# Side-chain swaps in a minibinder for a plant methyltransferase-like protein

The target is a caffeic acid 3-O-methyltransferase-like protein from Impatiens glandulifera. Its site is a largely helical surface of aromatic and other hydrophobic residues, edged by loops bearing acidic side chains.

Target sequence: MAQANNDISLRIIEDKEEENRAYATQLLTSLSLPMTMQAAIDLNVFEIISKAGHGVMLSPLEIVSEIPCKNPIAHVMLERILKLLTSFNVLTTTTTNGEPRYGLAPVAKYFVKNEEGVSFAPFMTAFHDKVMVGSWYHLKKSVVEGGVLIQGTMTCSIEPC

The starting binder has 64 residues and meets the site with two helices: GEEEEQEELEEEVERVKKMLRDGKDEAVRILASSSDSDPATRRREIRLVYRATELAIFALDARL

Predicted structure:
């Protein structure tokens, strides 16, 4: 009983540490994937794959054929985005005759318009607007340069360390 | 000059606020229409969307 209680306590401590580390990692990496997804949204990648049919997987060339683009090596650059999204389980991949093909993972359905014509894509796009992104840099300014009243009531007690 | 640049910024901030509100409404419709079994999870997700919108609007206003 005492050894079982100690083992449970150690597992709880390890679970909390794992939870905290996972959350910290999420905070650390929280811009890379959404910005890559935004590139895919802007290129209509999720909609192009979805329109091809349920469970259908497309090569980069097939996807690019639906994008209005004059870059003759667009498929090379697009595949870098596709591989990154696949590594985060937003897309799936398979190889057919030595050629990689890409499909939608289950999470990607939220970024394709549903039967009501809505998706998460417009909300994500708003967060990635250049004006929006630029605005976050001004948060420090509003604290440092704005008229912050730190001691308006002087009810705060600052104890010696 | 500076008055014209400030007016352009105010217009851009208002444009992005509209994008945020419209996108929020679409995201909430998707979350609210979930037929799955856990209403508490759905409420938390919707609350996160509202909170994210509020923070974004705060950041936009800080730019002005």
């Amino acid at each position: 009983m005492a050894q079982a209680n100690n083992d449970i306590s150690l597992r709880i401590i390890e679970d909390k540490e794992e939870e905290n580390r996972a959350y910290a990692t999420q905070l650390l990496t929280s811009l890379s994937l959404p910005m890559t997804m935004q590139a895919a949204i802007d290129l209509n990648v999720f909609e192009i794959i979805s329109k091809a049919g349920h469970g259908v997987m497309l090569s980069p060339l097939e996807i690019v054929s639906e994008i209005p683009c004059k870059n003759p090596i667009a498929h090379v650059m697009l595949e870098r985005i596709l591989k990154l999204l696949t590594s985060f389980n937003v897309l799936t991949t398979t190889t057919t005759n030595g050629e990689p093909r890409y499909g939608l993972a289950p999470v990607a359905k939220y970024f394709v318009k549903n039967e009501e014509g809505v998706s998460f894509a417009p909300f994500m796009t708003a967060f990635h607007d250049k004006v929006m992104v630029g605005s976050w840099y001004h948060l420090k300014k509003s604290v440092v340069e704005g008229g912050v009243l730190i001691q308006g009531t002087m009810t705060c007690s600052i104890e010696p360390c | 000059g500076e008055e014209e640049e400030q007016e352009e910024l105010e217009e851009e901030v208002e444009r992005v606020k509209k994008m945020l509100r419209d996108g929020k409404d679409e995201a909430v419709r998707i979350l609210a229409s979930s037929s799955d079994s856990d209403p508490a999870t759905r409420r938390r997700e919707i609350r996160l969307v509202y909170r994210a919108t509020e923070l974004a609007i705060f950041a936009l206003d800080a730019r002005l």

All structures and outcomes here are computed, and none is measured. Each candidate makes its swaps in the running best binder, initially the starting design.

## Glu12Gly, Glu26Tyr, Ala56Asn and Leu60Pro

Binder Glu12 touches target Val131, Glu26 holds target Val118 and the Ser119 backbone, and Ala56 and Leu60 share target Met132. Are these swaps good or bad news for binding?

Bad news: predicted binding falls sharply, and no reliable pose emerges. Proline and glycine may destabilize the helices, though no single swap can be blamed.

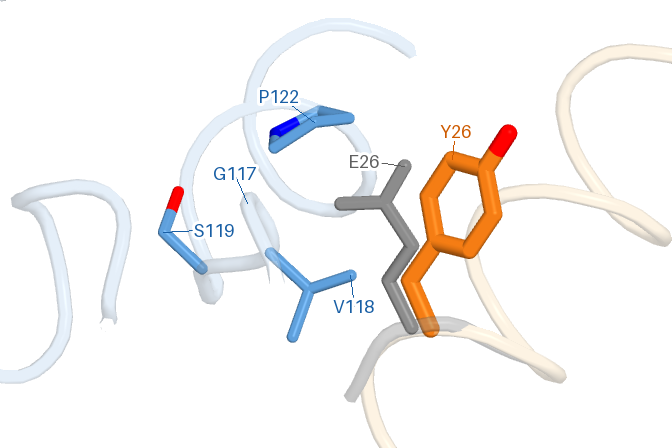
Glu26Tyr overlaid on the earlier pose near target Val118 and Ser119, with the old side chain gray, the new one orange and target residues blue. The close-ups each come from a single predicted structure, whose polar contacts are dashed; the description keeps to bonds found in a majority of the models.

## Ile30Val and Ala59Ile

Binder Ile30 nestles among target Tyr110, Val118, Ser119 and Phe120. Ala59, on the second helix, meets target Ser135, Trp136 and Leu139. What is the expected outcome?

Probably improved binding, and this becomes the running best. Val30 keeps all those partners, while Ile59 adds target Met132. Fuller hydrophobic packing may explain the gain, but neither swap is tested alone.

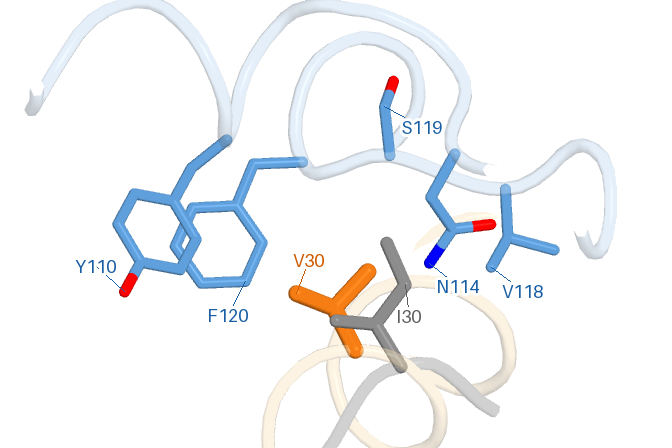
Ile30Val among target Tyr110, Val118, Ser119 and Phe120.

## Ala27Leu and Ala62Thr

Binder Ala27 rests on target Phe120, and Ala62 grazes target Val148 and Leu149. If built, would this candidate beat the running best?

Probably not; it is predicted to fall far short. Leu27 adds target Phe123, Thr62 only brushes target His138 and its neighbors, and binder Glu26 loses its backbone hydrogen bond. These modest changes do not explain so large a drop.

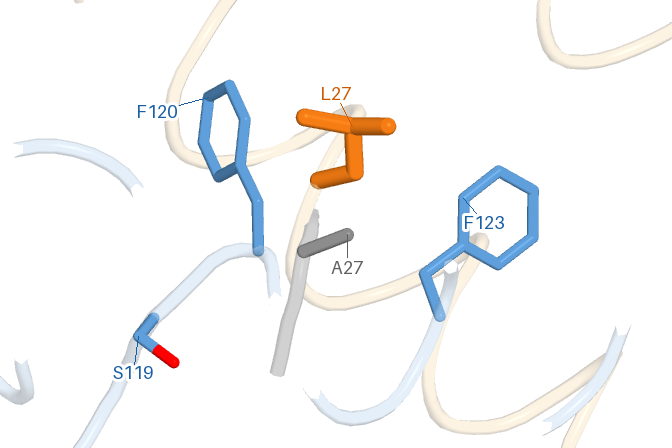
Ala27Leu beside target Phe120 and Phe123.

## Arg29Gln, Leu31Thr, Phe58Leu and Leu60Asn

Binder Arg29 forms a salt bridge with target Glu116. Leu31 touches target Phe120, Leu60 touches target Met132, and Phe58 has no steady partner. How do these swaps change affinity?

They probably lower it greatly, leaving no dependable pose. Making both leucines polar plausibly removes hydrophobic support from both helices.

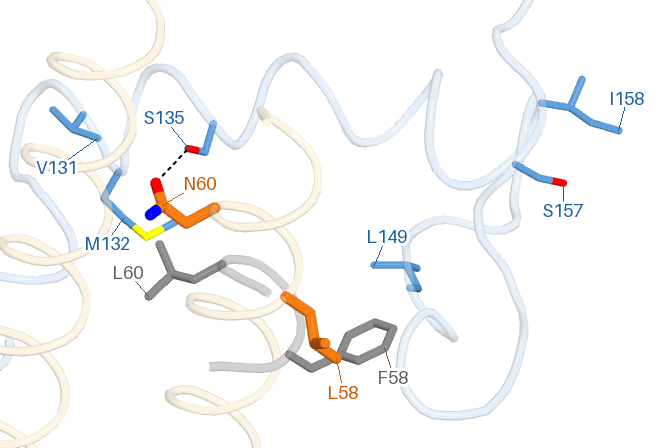
Leu60Asn and Phe58Leu with target Val131, Met132, Ser135 and Leu149.

## Val49Tyr, Ala62Val, Arg63Met and Leu64Val

Binder Val49 touches target Phe123, and Arg63 hydrogen-bonds to target Ser135 and the Val131 backbone. Ala62 and Leu64 make little or no contact. Would ordering this candidate give you a better binder?

No, the prediction is an equivalent one, so the running best stays. Tyr49 adds target Phe120, while Val62 and Met63 meet target His138. New packing may offset the lost hydrogen bonds.

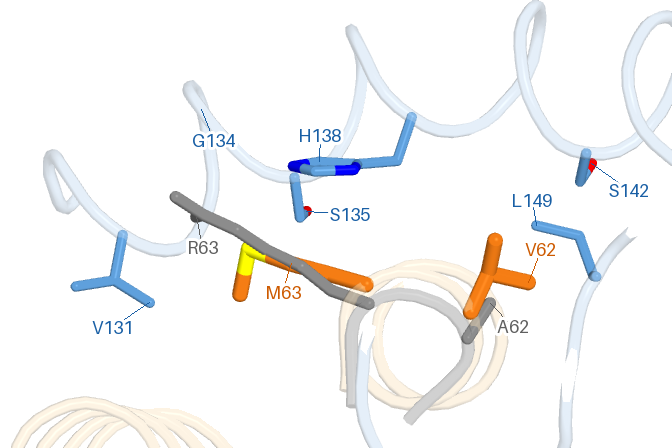
Arg63Met and Ala62Val near target Val131, Ser135 and His138.

## Met19Arg, Ala27Asp, Ala56Ser and Ala62Met

Binder Met19 lies across target Thr125, Ala126 and Asp129. Ala27 faces target Phe120, Ala56 faces target Phe127 and Met132, and Ala62 sits at the rim. How would the interaction change?

It is expected to weaken severely, with no trustworthy pose. Burying aspartate against an aromatic ring is one plausible cost, since the charge gives up water without gaining a partner.

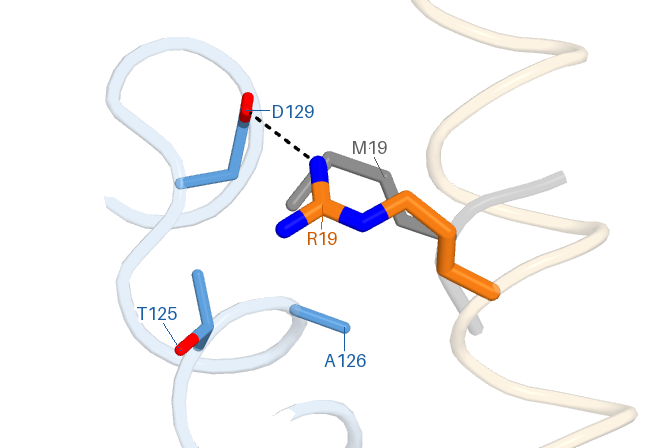
Met19Arg near target Thr125, Ala126 and Asp129.

## Arg15Leu, Met19Gln, Leu20Asn and Glu26Gly

Along the first helix, binder Arg15 pairs with target Asp129, Met19 and Leu20 cover target Ala126, and Glu26 holds the target's Ser119 backbone. Is this good or bad news for binding?

Bad news: modelled binding suffers heavily. Leu15 has no steady partner, and the other new residues only skim the target. The polar amides probably make poor substitutes for hydrophobic packing.

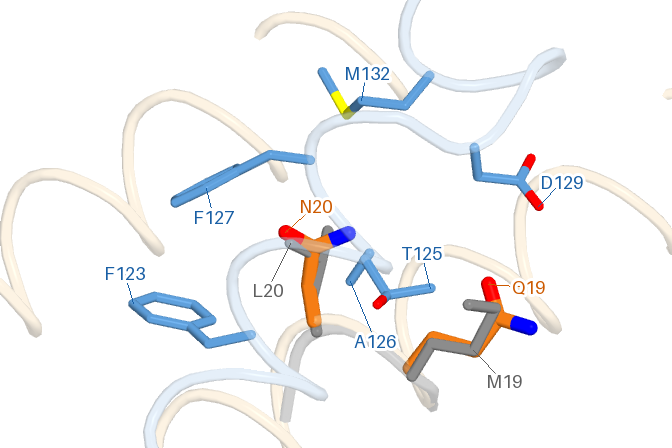
Leu20Asn and Met19Gln facing target Ala126, Phe127 and Asp129.

## Arg15His and Arg29Phe

Binder Arg15 and Arg29 form salt bridges with target Asp129 and Glu116, respectively. What outcome should we expect?

Probably diminished binding. His15 loses steady contact, while Phe29 lies against target Glu116 and Val118 with no charge to offer. Losing both bridges together may be the cost.

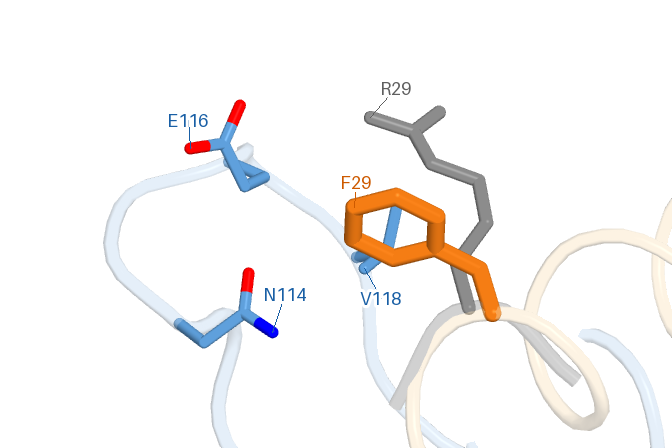
Arg29Phe beside target Glu116 and Val118.

## Arg29Val and Ala52Tyr

Besides its bridge, binder Arg29 touches target Val118, and Ala52 sits against target Phe127. Once built, would this candidate outdo the running best?

Probably not; they are predicted to be even, and neither swap is kept. Val29 retains target Val118, while Tyr52 only grazes target Phe127. The bridge to target Glu116 looks dispensable, perhaps because water competes for loop charges.

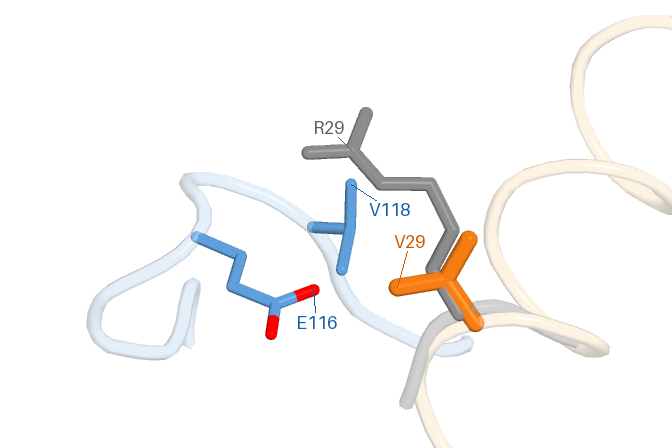
Arg29Val beside target Glu116 and Val118.

## Glu26Asp and Ala27Tyr

Binder Glu26 touches target Val118 and hydrogen-bonds to the Ser119 backbone, while Ala27 meets target Phe120. What do these swaps do to affinity?

They probably leave it unchanged, and the running best stands. The shorter Asp26 loses the hydrogen bond, and Tyr27 adds target Phe123. Since tyrosine is tolerated, bulk alone seems unlikely to explain the Ala27Leu candidate.

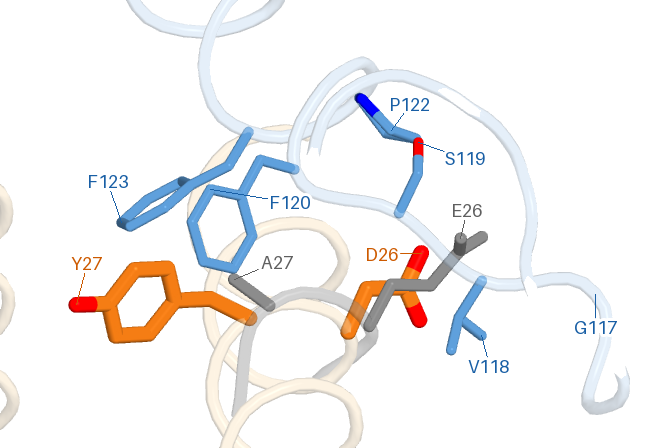
Glu26Asp and Ala27Tyr near target Val118, Ser119, Phe120 and Phe123.

## Arg15Glu and Glu26Met

Binder Arg15 bridges to target Asp129, and Glu26 bonds to the target's Ser119 backbone. Would ordering this pair get you a better binder?

No, a comparable one by prediction, so it is set aside. Glu15 has no steady contact, and Met26 touches target Val118 and Pro122. Either both polar links matter little or the new packing compensates.

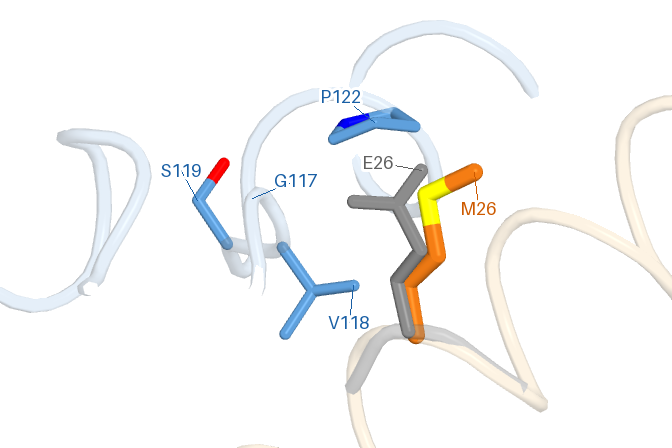
Glu26Met beside target Val118, Ser119 and Pro122.

## Lys24Arg, Arg29Ala, Ala56Gly and Ala62Leu

Binder Lys24 leans on target Phe123, Arg29 bridges to target Glu116, Ala56 touches target Phe127 and Met132, and Ala62 hardly reaches the target. How would these swaps change the interaction?

They are predicted to strengthen it, and all four enter the running best. Arg24 keeps target Phe123, Ala29 and Gly56 make only light contact, and Leu62 reaches target His138 and Leu139. Binder Leu20 gains target Phe123 and Met132, and Leu60 gains target Val131. The helices may settle more snugly, though the credit belongs to the set.

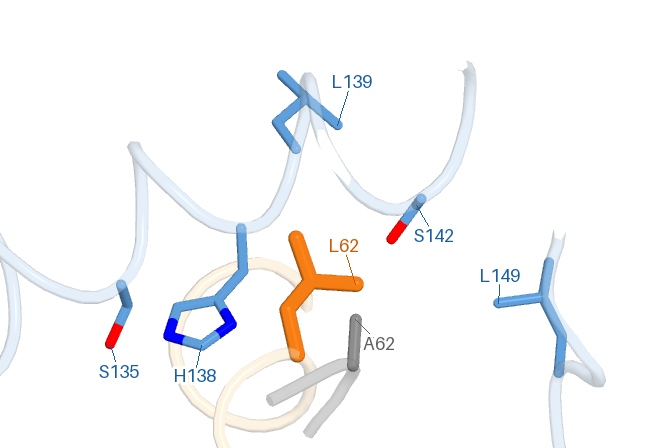
Ala62Leu near target Ser135, His138 and Leu139.

## Arg24Lys, Val30Tyr, Leu55Tyr and Leu62Ile

Binder Arg24 touches target Phe123, Val30 fills the niche by target Tyr110, Leu55 meets target Trp136, and Leu62 meets target His138 and Leu139. Good or bad news for binding?

Bad news: computed binding drops steeply, with no convincing pose. Lysine served at position 24 before, so crowding by the tyrosines is a likelier cause.

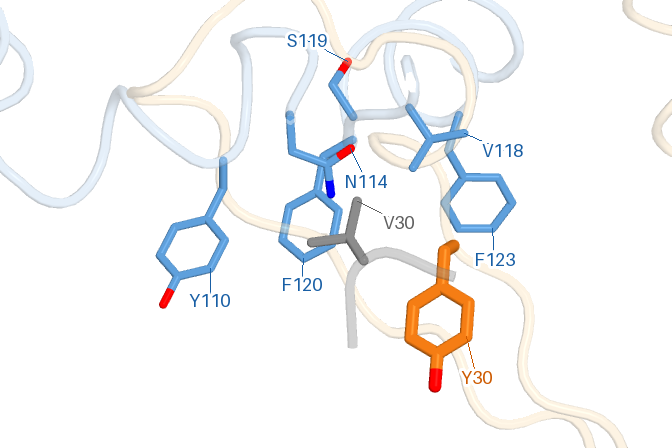
Val30Tyr overlaid on the earlier pose among target Tyr110, Val118 and Phe120.

## Ile59Ser and Arg63Leu

Binder Ile59 covers target Ser135 and Trp136, and Arg63 hydrogen-bonds to target His138 and the Val131 backbone. What is the expected result?

Probably weaker binding. Ser59 hydrogen-bonds to target Ser135, Leu63 keeps only packing contacts, and binder Leu55 loses target Trp136. Methionine was tolerated at position 63 in an earlier design, so reduced hydrophobic cover at 59 may matter more.

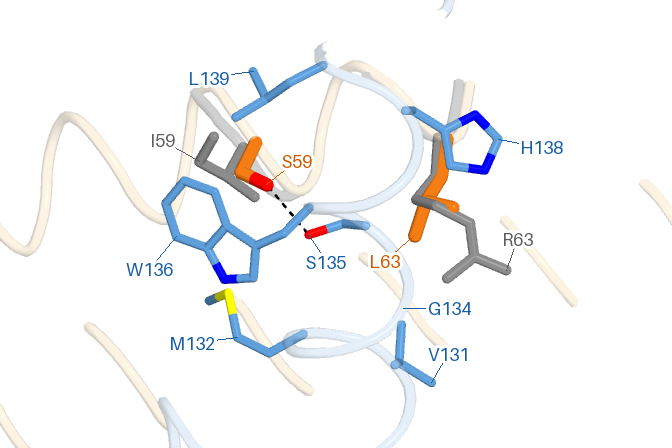
Arg63Leu and Ile59Ser near target Val131, Ser135, Trp136 and His138.

## Leu9Thr and Ser34Gln

Neither binder Leu9, in the first helix, nor Ser34, in a loop, has a steady target partner. If made, would this candidate beat the running best?

Probably not; a tie is predicted, and the running best stays. Thr9 remains out of contact and Gln34 just brushes target Tyr110, so both seem peripheral.

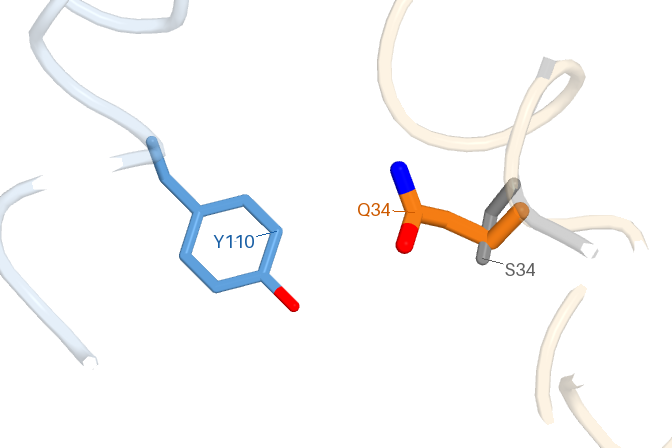
Ser34Gln near target Tyr110.

## Arg15Tyr, Leu20His, Asp36Glu and Phe58Tyr

Binder Arg15 pairs with target Asp129, and Leu20 sits amid target Phe123, Ala126, Phe127 and Met132. Phe58 grazes target Leu139, while Asp36 has no steady partner. How does affinity change?

It probably falls a long way, and no credible pose is found. Polar histidine in leucine's hydrophobic seat is a likely culprit, echoing the Leu20Asn candidate.

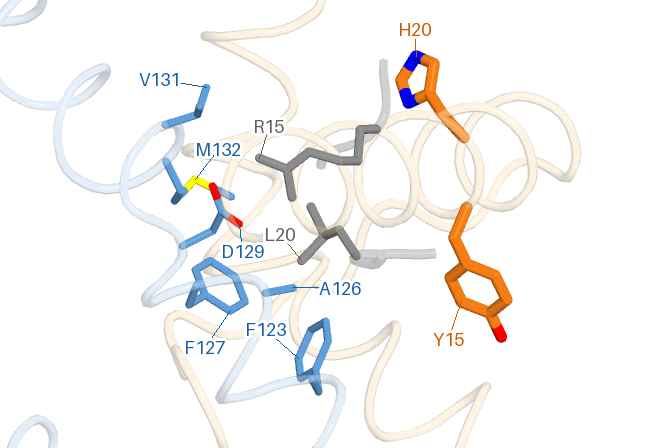
Leu20His and Arg15Tyr overlaid on the earlier pose near target Phe123, Phe127, Asp129 and Met132.

## What this target wants

The best design overall carries Lys24Arg, Arg29Ala, Ile30Val, Ala56Gly, Ala59Ile and Ala62Leu, and is predicted to bind better than the start: GEEEEQEELEEEVERVKKMLRDGRDEAVAVLASSSDSDPATRRREIRLVYRATELGIFILDLRL

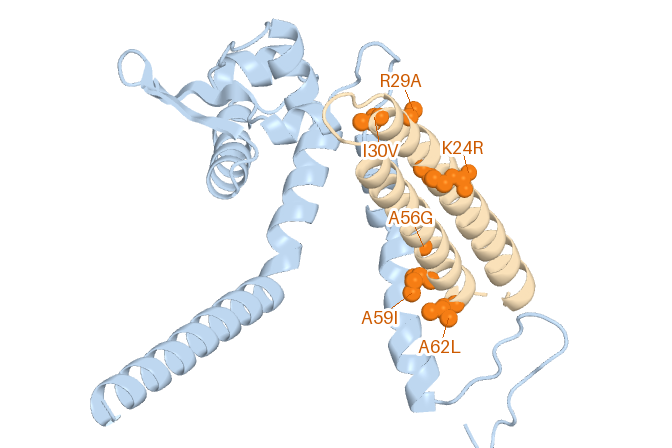
The final complex, with the target pale blue, the binder pale orange and changed side chains as orange spheres.

The predictions favor hydrophobic packing from both binder helices. On the first, Val16, Met19 and Leu20 cover the target from Phe123 to Met132, while a compact, branched residue at 30 fits beside target Tyr110 and Phe120. On the second, Leu55 and Ile59 cover target Trp136, Leu60 meets target Val131 and Met132, and Leu62 reaches target His138 and Leu139. Alanine or glycine suits binder position 56.

The polar links from binder positions 15, 26, 29 and 63 appear individually replaceable. The predictions disfavor losing both salt bridges, polar side chains at 19, 20, 59 or 60, aspartate at 27, tyrosine at 30 or 55, and proline within a helix. Every candidate combines swaps, so these preferences remain inferences.